# Reshaping a minibinder against a UbiE/COQ5 methyltransferase

A tryptophan on one of the target's helices marks one end of this binding site, with a loop phenylalanine nearby and several methionines further along. The target is a UbiE/COQ5 methyltransferase from Cordycipitaceae, and the binder is a 73-residue protein with three helices. Every structure and binding outcome here comes from computation rather than experiment.

Target sequence: MSAHAGNMEKMSSTLSGSFSEADKHENTWVRTSKTIIAKLAAPLLPKMGLTADRTAPVTLLDNAAGAGVMAQEVNRTLPRTTLQAGSILATDFSEALVGITQERIKTEGWINTEARVADAQDTKLPDNTYSHVSILLGLHIIPNPDAAVKEAIRVLKPGGVFGATTFPTHTENKFWFADVKTAFDAMPFDAPLPDKMPMQMHDSGTWYEPAWVATHLESLGLKDVKVNVQGDSYYIRSADEFIDMFGMMLGFVTKMFWSEEQLAAHSADEVKALVHKHLVEKHKGQGWEVKWDVIYMTGRVDK

Starting binder: MPDSPSSYYRRYFERKLEKVREAVDNDDDDFDDDDMLRLLWWAFILFMVLGDEELLEEAVPVVRRLIRRRRRR

The two are predicted to dock like this:
């Protein structure tokens, strides 16, 4: 629905206006999808057999697609003839994100790609249809991750490939969090921030533990299960770029963790200036690597 | 839209928020700190993904009350 997509963009701009001087012409979801999240997603493709030399047709369901990062990377990676012989369906439960992806398909020229609203837990898509199903950074958020995996198995063809990502526990490599934490710790006033981020939003298994994930995917019926923790990084050129990319996180954190008194005492501009000053000092006026570790998981349906 | 996929996720969040609100209102000491952290990040995810500012605004006062309780302990 176009009004929902407009509200998402307007609300994102409102938050950016509080803590960011970012470019207003491109939605943050699109910008991060083209840069940092694309780099995070890229290793999943070869693990799923989605490579530059692939000739066999691909019928991909990009489930819980967000702003279409997997569809983007598949379009960037596969030969045009392979893309023309197959199809990509990008789904998300958010009408707003589907709207963003629909616009991207048009303006970026993705081949045989469609975006649609669906619940990853119950897509209403036909059985035995897709050669590949991906769930990028979704299983730790989806309320019933087992339902989402079972749904992927249902819609996959015999021999089809499932791929997904989550974040592992016990890592300092969580994008923006380490830099914001040291900045808040350095502030000359009380700047509350939790000591850790939750690893998953539900109580259904431990999707942040690679060994558990491997055993659990096997128990759900997947074959040839492979689970790897793999790290990578993205070069942030300056404190300005960090705030531009992650400024919404500052707005969210202060709104949720700071009291009304703290928010009244410390403006968004002051907070941004203090974070900026800290990051310039921490990184000695240079750019730096923002790092992550990700659990990459794949499996094959034997039905 | 009550039958949309986003409605399911909104109801899931609303149920979680109501459980926390009740625990805070009743001064229930059994509430888990991990549940609070999950509620905070759910609010963030729903806000960022669905653009639903109303849900975020509902969560803020509950979270602030819970943070005050934790700091007193």
């Amino acid at each position: 629905m176009s009004a929902h997509a407009g509200n998402m963009e307007k609300m994102s701009s409102t938050l950016s206006g509080s803590f960011s001087e970012a470019d207003k012409h491109e939605n943050t979801w699109v910008r991060t999808s083209k840069t940092i999240i694309a780099k995070l997603a890229a290793p999943l493709l070869p693990k799923m057999g989605l490579t530059a030399d692939r000739t066999a047709p691909v019928t991909l369901l990009d489930n819980a697609a967000g702003a279409g990062v997997m569809a983007q990377e598949v379009n960037r990676t596969l030969p045009r003839t392979t893309l023309q012989a197959g199809s990509i369906l990008a789904t998300d439960f958010s009408e707003a994100l589907v709207g963003i992806t629909q616009e991207r398909i048009k303006t970026e020229g993705w081949i045989n790609t469609e975006a649609r609203v669906a619940d990853a837990q119950d897509t209403k898509l036909p059985d035995n249809t897709y050669s590949h199903v991906s769930i990028l950074l979704g299983l730790h958020i989806i309320p019933n991750p087992d339902a989402a995996v079972k749904e992927a198995i249902r819609v996959l063809k015999p021999g089809g490939v499932f791929g997904a990502t989550t974040f592992p526990t016990h890592t300092e490599n969580k994008f923006w969090f380490a830099d914001v934490k040291t900045a808040f710790d350095a502030m000359p006033f009380d700047a509350p921030l939790p000591d850790k981020m939750p690893m998953q939003m539900h109580d259904s298994g431990t999707w942040y533990e690679p060994a558990w994930v491997a055993t659990h995917l096997e128990s759900l019926g997947l074959k040839d299960v492979k689970v790897n923790v793999q790290g990578d990084s993205y070069y942030i050129r300056s404190a300005d770029e960090f705030i531009d990319m992650f400024g919404m996180m500052l707005g969210f954190v202060t709104k949720m963790f700071w009291s009304e008194e703290q928010l009244a005492a410390h403006s968004a501009d002051e907070v941004k200036a203090l974070v900026h000053k800290h990051l310039v000092e921490k990184h000695k006026g240079q750019g730096w690597e923002v790092k992550w570790d990700v659990i990459y998981m794949t499996g094959r349906v034997d039905k | 839209m009550p039958d949309s996929p986003s409605s399911y996720y909104r109801r899931y969040f609303e149920r979680k928020l109501e459980k926390v609100r009740e625990a805070v209102d009743n001064d229930d000491d059994d509430f888990d700190d991990d549940d609070m952290l999950r509620l905070l990040w759910w609010a963030f995810i729903l806000f960022m993904v669905l653009g639903d500012e109303e849900l975020l605004e509902e969560a803020v006062p509950v979270v602030r009350r819970l943070i005050r309780r934790r700091r007193r302990r």

Each variant is built from the working design, the best so far, and compared with it.

## Y9->I and L50->F

What happens with Y9->I in helix 1 and L50->F in helix 2? Computed binding goes down sharply, and the starting design stays.

Both original residues rest against the target's F93. The binder's Y9 also touches the target's P143 and hydrogen-bonds to its D119, a bond isoleucine's side chain cannot make. The variant cannot be placed reliably on the target, so its contacts are unknown and neither swap can be singled out.

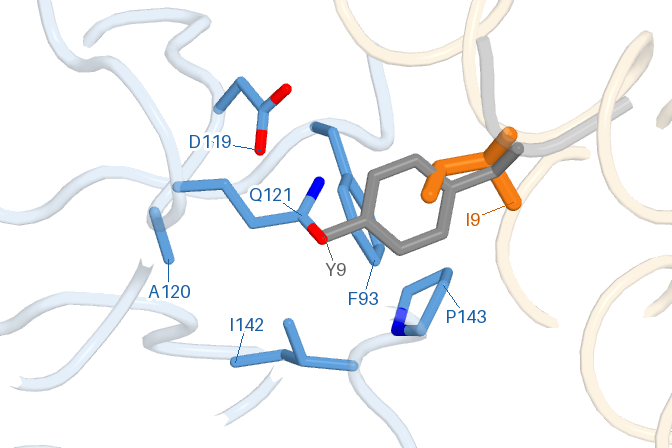
Y9->I near the target's F93, D119 and P143, with the old side chain gray, the new one orange and target residues blue. Throughout, dashed lines are the polar contacts of just the one model drawn; the text follows the consensus of the predictions, so the two can differ.

## F44->L and V49->M

How do F44->L and V49->M, both in helix 2, fare together? Predicted binding is essentially unchanged, and neither is kept.

Leucine at 44 still meets the target's F252 but no longer reaches M249, which the binder's M48 picks up. Methionine at 49 keeps valine's partners on the target: W29, F93, L97 and a backbone hydrogen bond to S94. Both swaps could be harmless, or they could cancel.

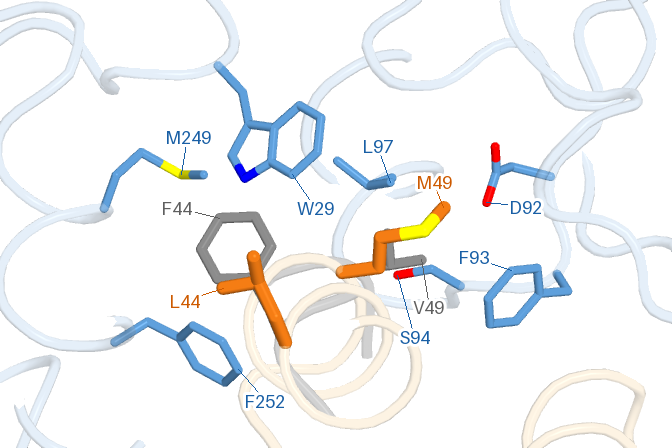
V49->M and F44->L beside the target's W29, F93, L97, M249 and F252.

## W41->F and M48->A

Can helix 2 take the smaller side chains of W41->F and M48->A? The variant comes out behind in the prediction and is dropped.

The binder's W41 lies against the target's W176, M197, P198 and M201. Phenylalanine gives up W176 and M201 and meets V253, M256 and F257 instead. Alanine at 48 keeps the target's W29 but loses M248. Smaller side chains may fill these nonpolar spaces less well, though their shares of the loss are unknown.

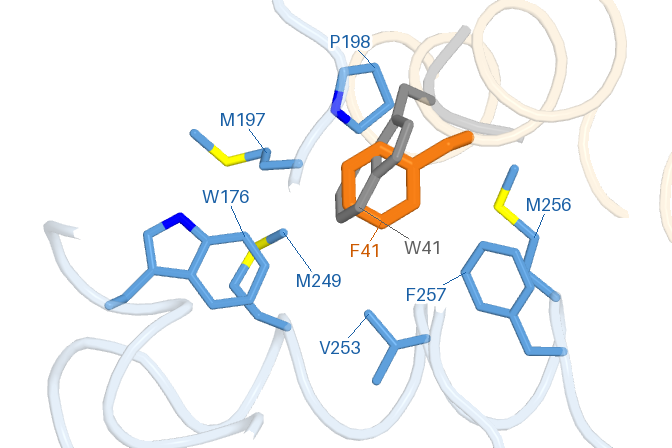
W41->F among the target's W176, M197, P198, V253 and F257.

## V49->M and I67->R

What if V49->M is paired with I67->R in helix 3? This pair is predicted to boost binding, and it becomes the working design.

Position 49 again keeps its partners. Arginine at 67 still leans on the target's F257 and adds a hydrogen bond to that residue's backbone, while the binder's L37 also reaches F257. Arginine suits such a spot because it has both a nonpolar stem and a hydrogen-bonding tip, but either swap could be behind the gain.

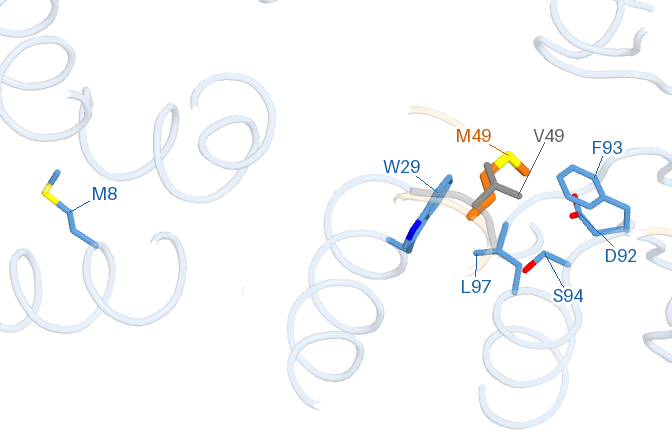
V49->M near the target's W29, F93, S94 and L97.

## S6->A, L37->N and W42->F

Where do S6->A in helix 1 and L37->N and W42->F in helix 2 leave the design? Computed binding goes up, and all three are carried forward.

Position 6 only grazes the target's F93 either way. Asparagine at 37 merely brushes the target's P194, P198 and F257, where leucine sat snugly. Phenylalanine at 42 keeps the target's M201 but loses I141, P143 and the hydrogen bond to M201's backbone. The binder's Y9 and R67 each lose a hydrogen bond too, while Y9 gains the target's I142 and W41 gains F257. With so much given up, the contacts do not explain the improvement.

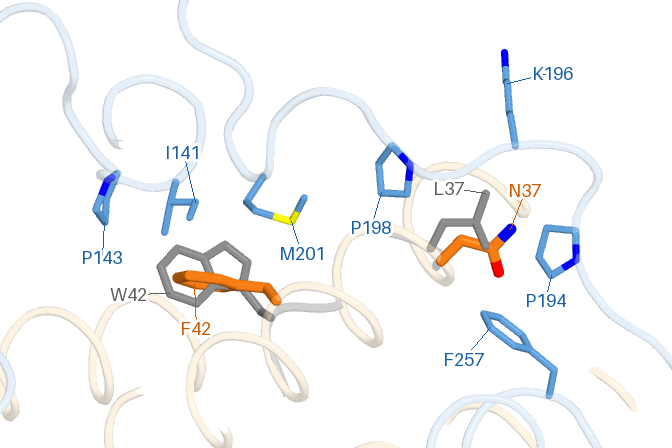
L37->N and W42->F with the target's P143, P194, P198, M201 and F257.

## F44->L, V60->E and V63->L

What comes of F44->L alongside V60->E and V63->L in helix 3? The variant is predicted to bind far more weakly, so the working design stands.

Leucine at 44 loses the target's M249 and M256, keeping only F252. Glutamate at 60 loses valine's contact with the target's K255 instead of pairing with its charge, and the binder's E57 loses its salt bridge to the same lysine. Leucine at 63 newly touches the target's M256, which apparently cannot make up for those losses.

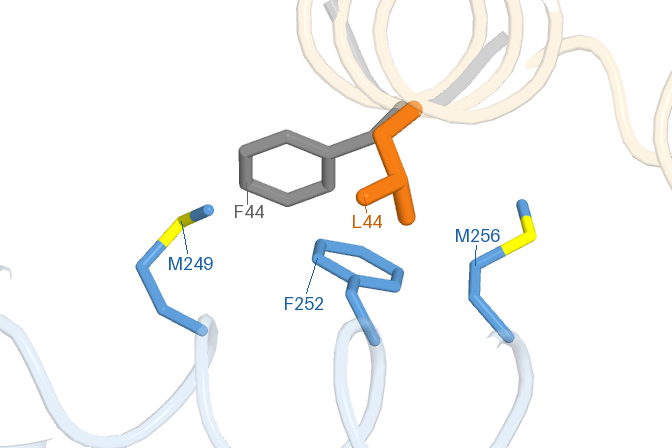
F44->L beside the target's M249, F252 and M256.

## M48->Y and V63->L

How does the design respond to M48->Y in helix 2 with V63->L? The pair is computed to be strongly unfavorable and is set aside.

The binder's M48 touches the target's M248 and makes a backbone hydrogen bond to W29. Tyrosine lies against both and also hydrogen-bonds to W29, while position 63 has no lasting target contact before or after. Further along helix 2, R38 loses the target's P198 and W41 loses F257. The rigid ring may be shifting the helix.

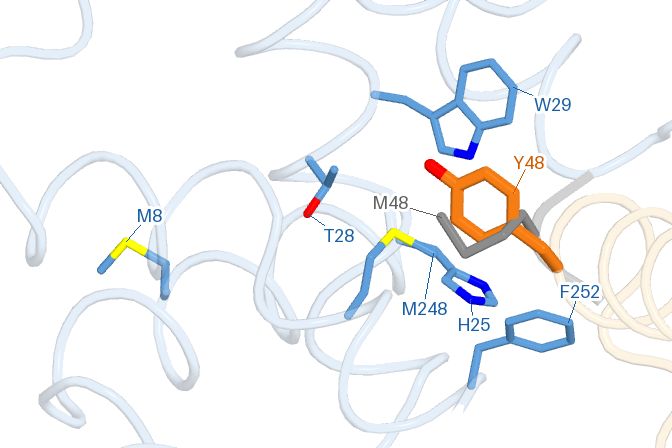
M48->Y near the target's W29, M248 and F252.

## R38->G and M48->Y

And if M48->Y comes with R38->G, also in helix 2? Computed binding goes down steeply, and neither swap is retained.

The binder's R38 lays its stem along the target's P198 and M201 and forms a salt bridge with D203. Glycine removes the bridge, hardly reaches the other two and tends to loosen a helix. Tyrosine makes the same contacts as before, and the binder's W41 again loses the target's F257. The cost of glycine cannot be separated from that of tyrosine.

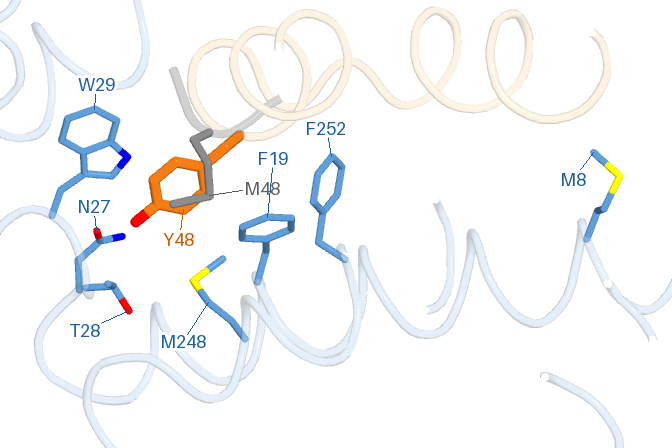
M48->Y with the target's T28, W29 and M248.

## F47->G

What does F47->G in helix 2 do by itself? The variant comes out ahead in the prediction and becomes the working design.

Phenylalanine touches the target's F252, whereas glycine has no lasting contact. The binder's R38 gains a hydrogen bond to the backbone of the target's H202, but the binder's Y8, Y9 and M48 lose links to the target's Q121, I142 and W29, respectively. The gain belongs to this swap, although the contacts do not clearly account for it. Removing the ring may let the helix settle more comfortably.

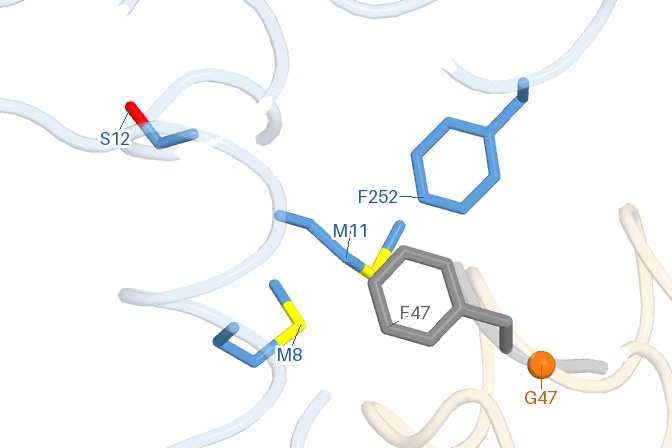
F47->G near the target's M8, M11 and F252.

## L55->V and L56->Y

How do L55->V and L56->Y in helix 3 turn out? They are predicted to diminish binding greatly, and both are discarded.

Position 55 stays clear of the target. Tyrosine at 56 meets the same target residues as leucine, F252, K255 and M256, but the binder's V60 loses the target's K255 and I45 loses M201. The larger ring may fit poorly, or valine, a weaker helix former, may unsettle helix 3.

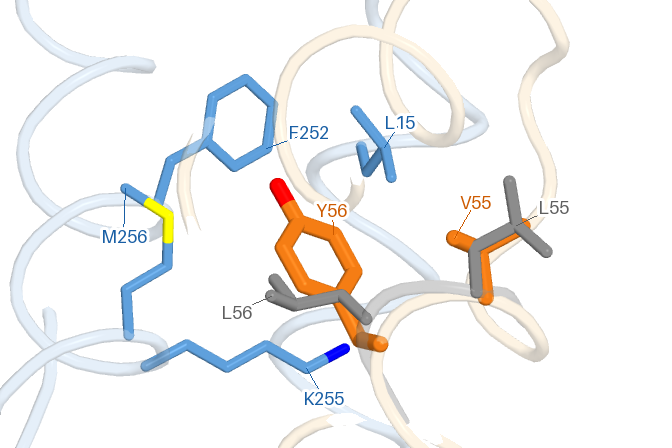
L56->Y and L55->V by the target's F252, K255 and M256.

## L50->F and G51->L

What follows from L50->F at the end of helix 2 and G51->L in the adjoining loop? The variant comes out far behind in the prediction and is not kept.

Position 50 still touches the target's F93, and leucine at 51 newly reaches A96. Elsewhere, the binder's K16 loses a salt bridge to the target's D203, N37 loses P194, and R38 loses its bond to H202. The turn may need glycine's flexibility. Phenylalanine is also suspect, since both variants containing it fare badly.

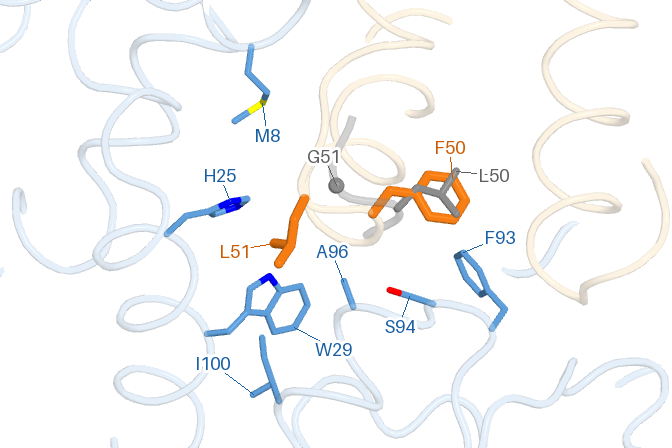
G51->L and L50->F near the target's F93, S94 and A96.

## D35->V, R38->G and M48->Y

What about D35->V, R38->G and M48->Y, all in helix 2? The trio is computed to be highly unfavorable, leaving the working design unchanged.

Position 35 has no lasting target contact. Glycine at 38 forfeits the links to the target's H202 and D203, and the binder's R64 loses its salt bridge to the target's E260. Tyrosine again engages the target's W29 and M248. Every variant carrying it falls far behind, which suggests a poor fit, although it is never tested alone.

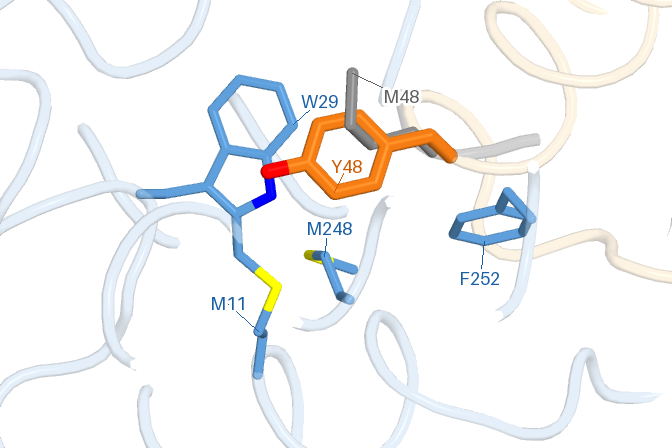
M48->Y beside the target's M11, W29 and M248.

## F44->L

What does F44->L do on its own? It is predicted to diminish binding, so phenylalanine stays.

The ring spans the target's M249, F252 and M256, while leucine reaches only F252. The binder's W41 also loses the target's M256, and R38 loses its salt bridge to D203. The broad ring probably covers this nonpolar patch better. The earlier tie may mean that V49->M offset this cost, though the surrounding design differed then.

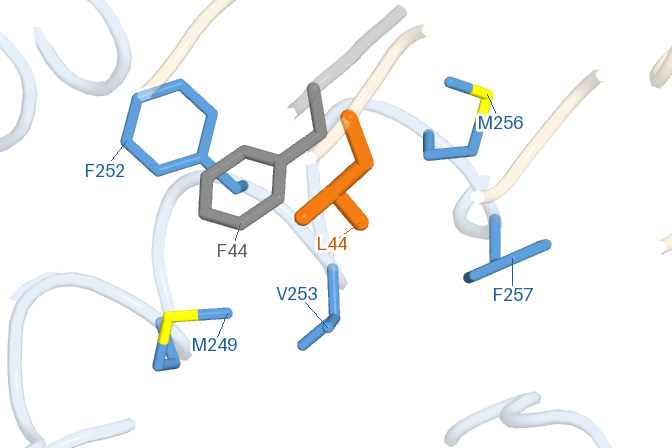
F44->L facing the target's M249, F252, V253 and M256.

## A23->V, D35->V and L56->Y

How does L56->Y fare with A23->V in helix 1 and D35->V? The variant is predicted to bind much more weakly and is dropped.

Neither valine holds a target contact. Tyrosine keeps the target's F252, K255 and M256, but the binder's N37, R38 and W41 lose their links to P194, H202 and M256, respectively. A second large loss with tyrosine at 56 hints at crowding, though the valines could also destabilize their helices.

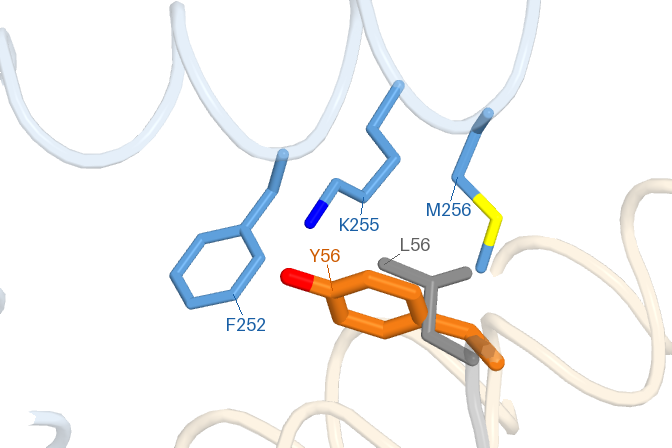
L56->Y with the target's F252, K255 and M256.

## What this target wants

The best design overall carries S6->A, L37->N, W42->F, F47->G, V49->M and I67->R. It is predicted to bind far more tightly than the starting design, with a confidently modelled interface.

Final binder: MPDSPASYYRRYFERKLEKVREAVDNDDDDFDDDDMNRLLWFAFILGMMLGDEELLEEAVPVVRRLRRRRRRR

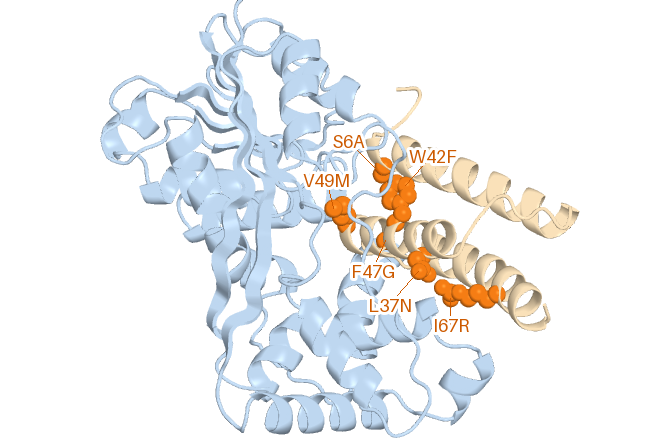
The final complex, with the target pale blue, the binder pale orange and side chains that differ from the start as orange spheres.

The predictions favor a nonpolar face on helix 2. The binder's W41 sits among the target's W176, F177, M197, P198, V253, M256 and F257, and its F44 spans M249, F252 and M256. Flexible methionines at 48 and 49 meet the target's W29, and the binder's M49, L50, P5 and Y9 surround the target's F93. On helix 3, L56 and V60 supply compact nonpolar contacts around the target's K255.

Long charged side chains suit the edges: the binder's K16 and R38 pair with the target's D203, E57 with K255 and R64 with E260, while R67 hydrogen-bonds to the backbone of M256.

Single swaps give the firmest guidance, favoring phenylalanine over leucine at 44 and glycine over phenylalanine at 47. On the weaker evidence of combined swaps, the predictions favor avoiding tyrosine at 48 or 56, phenylalanine at 50 and glycine at 38, and leaving Y9, W41, G51 and V60 in place.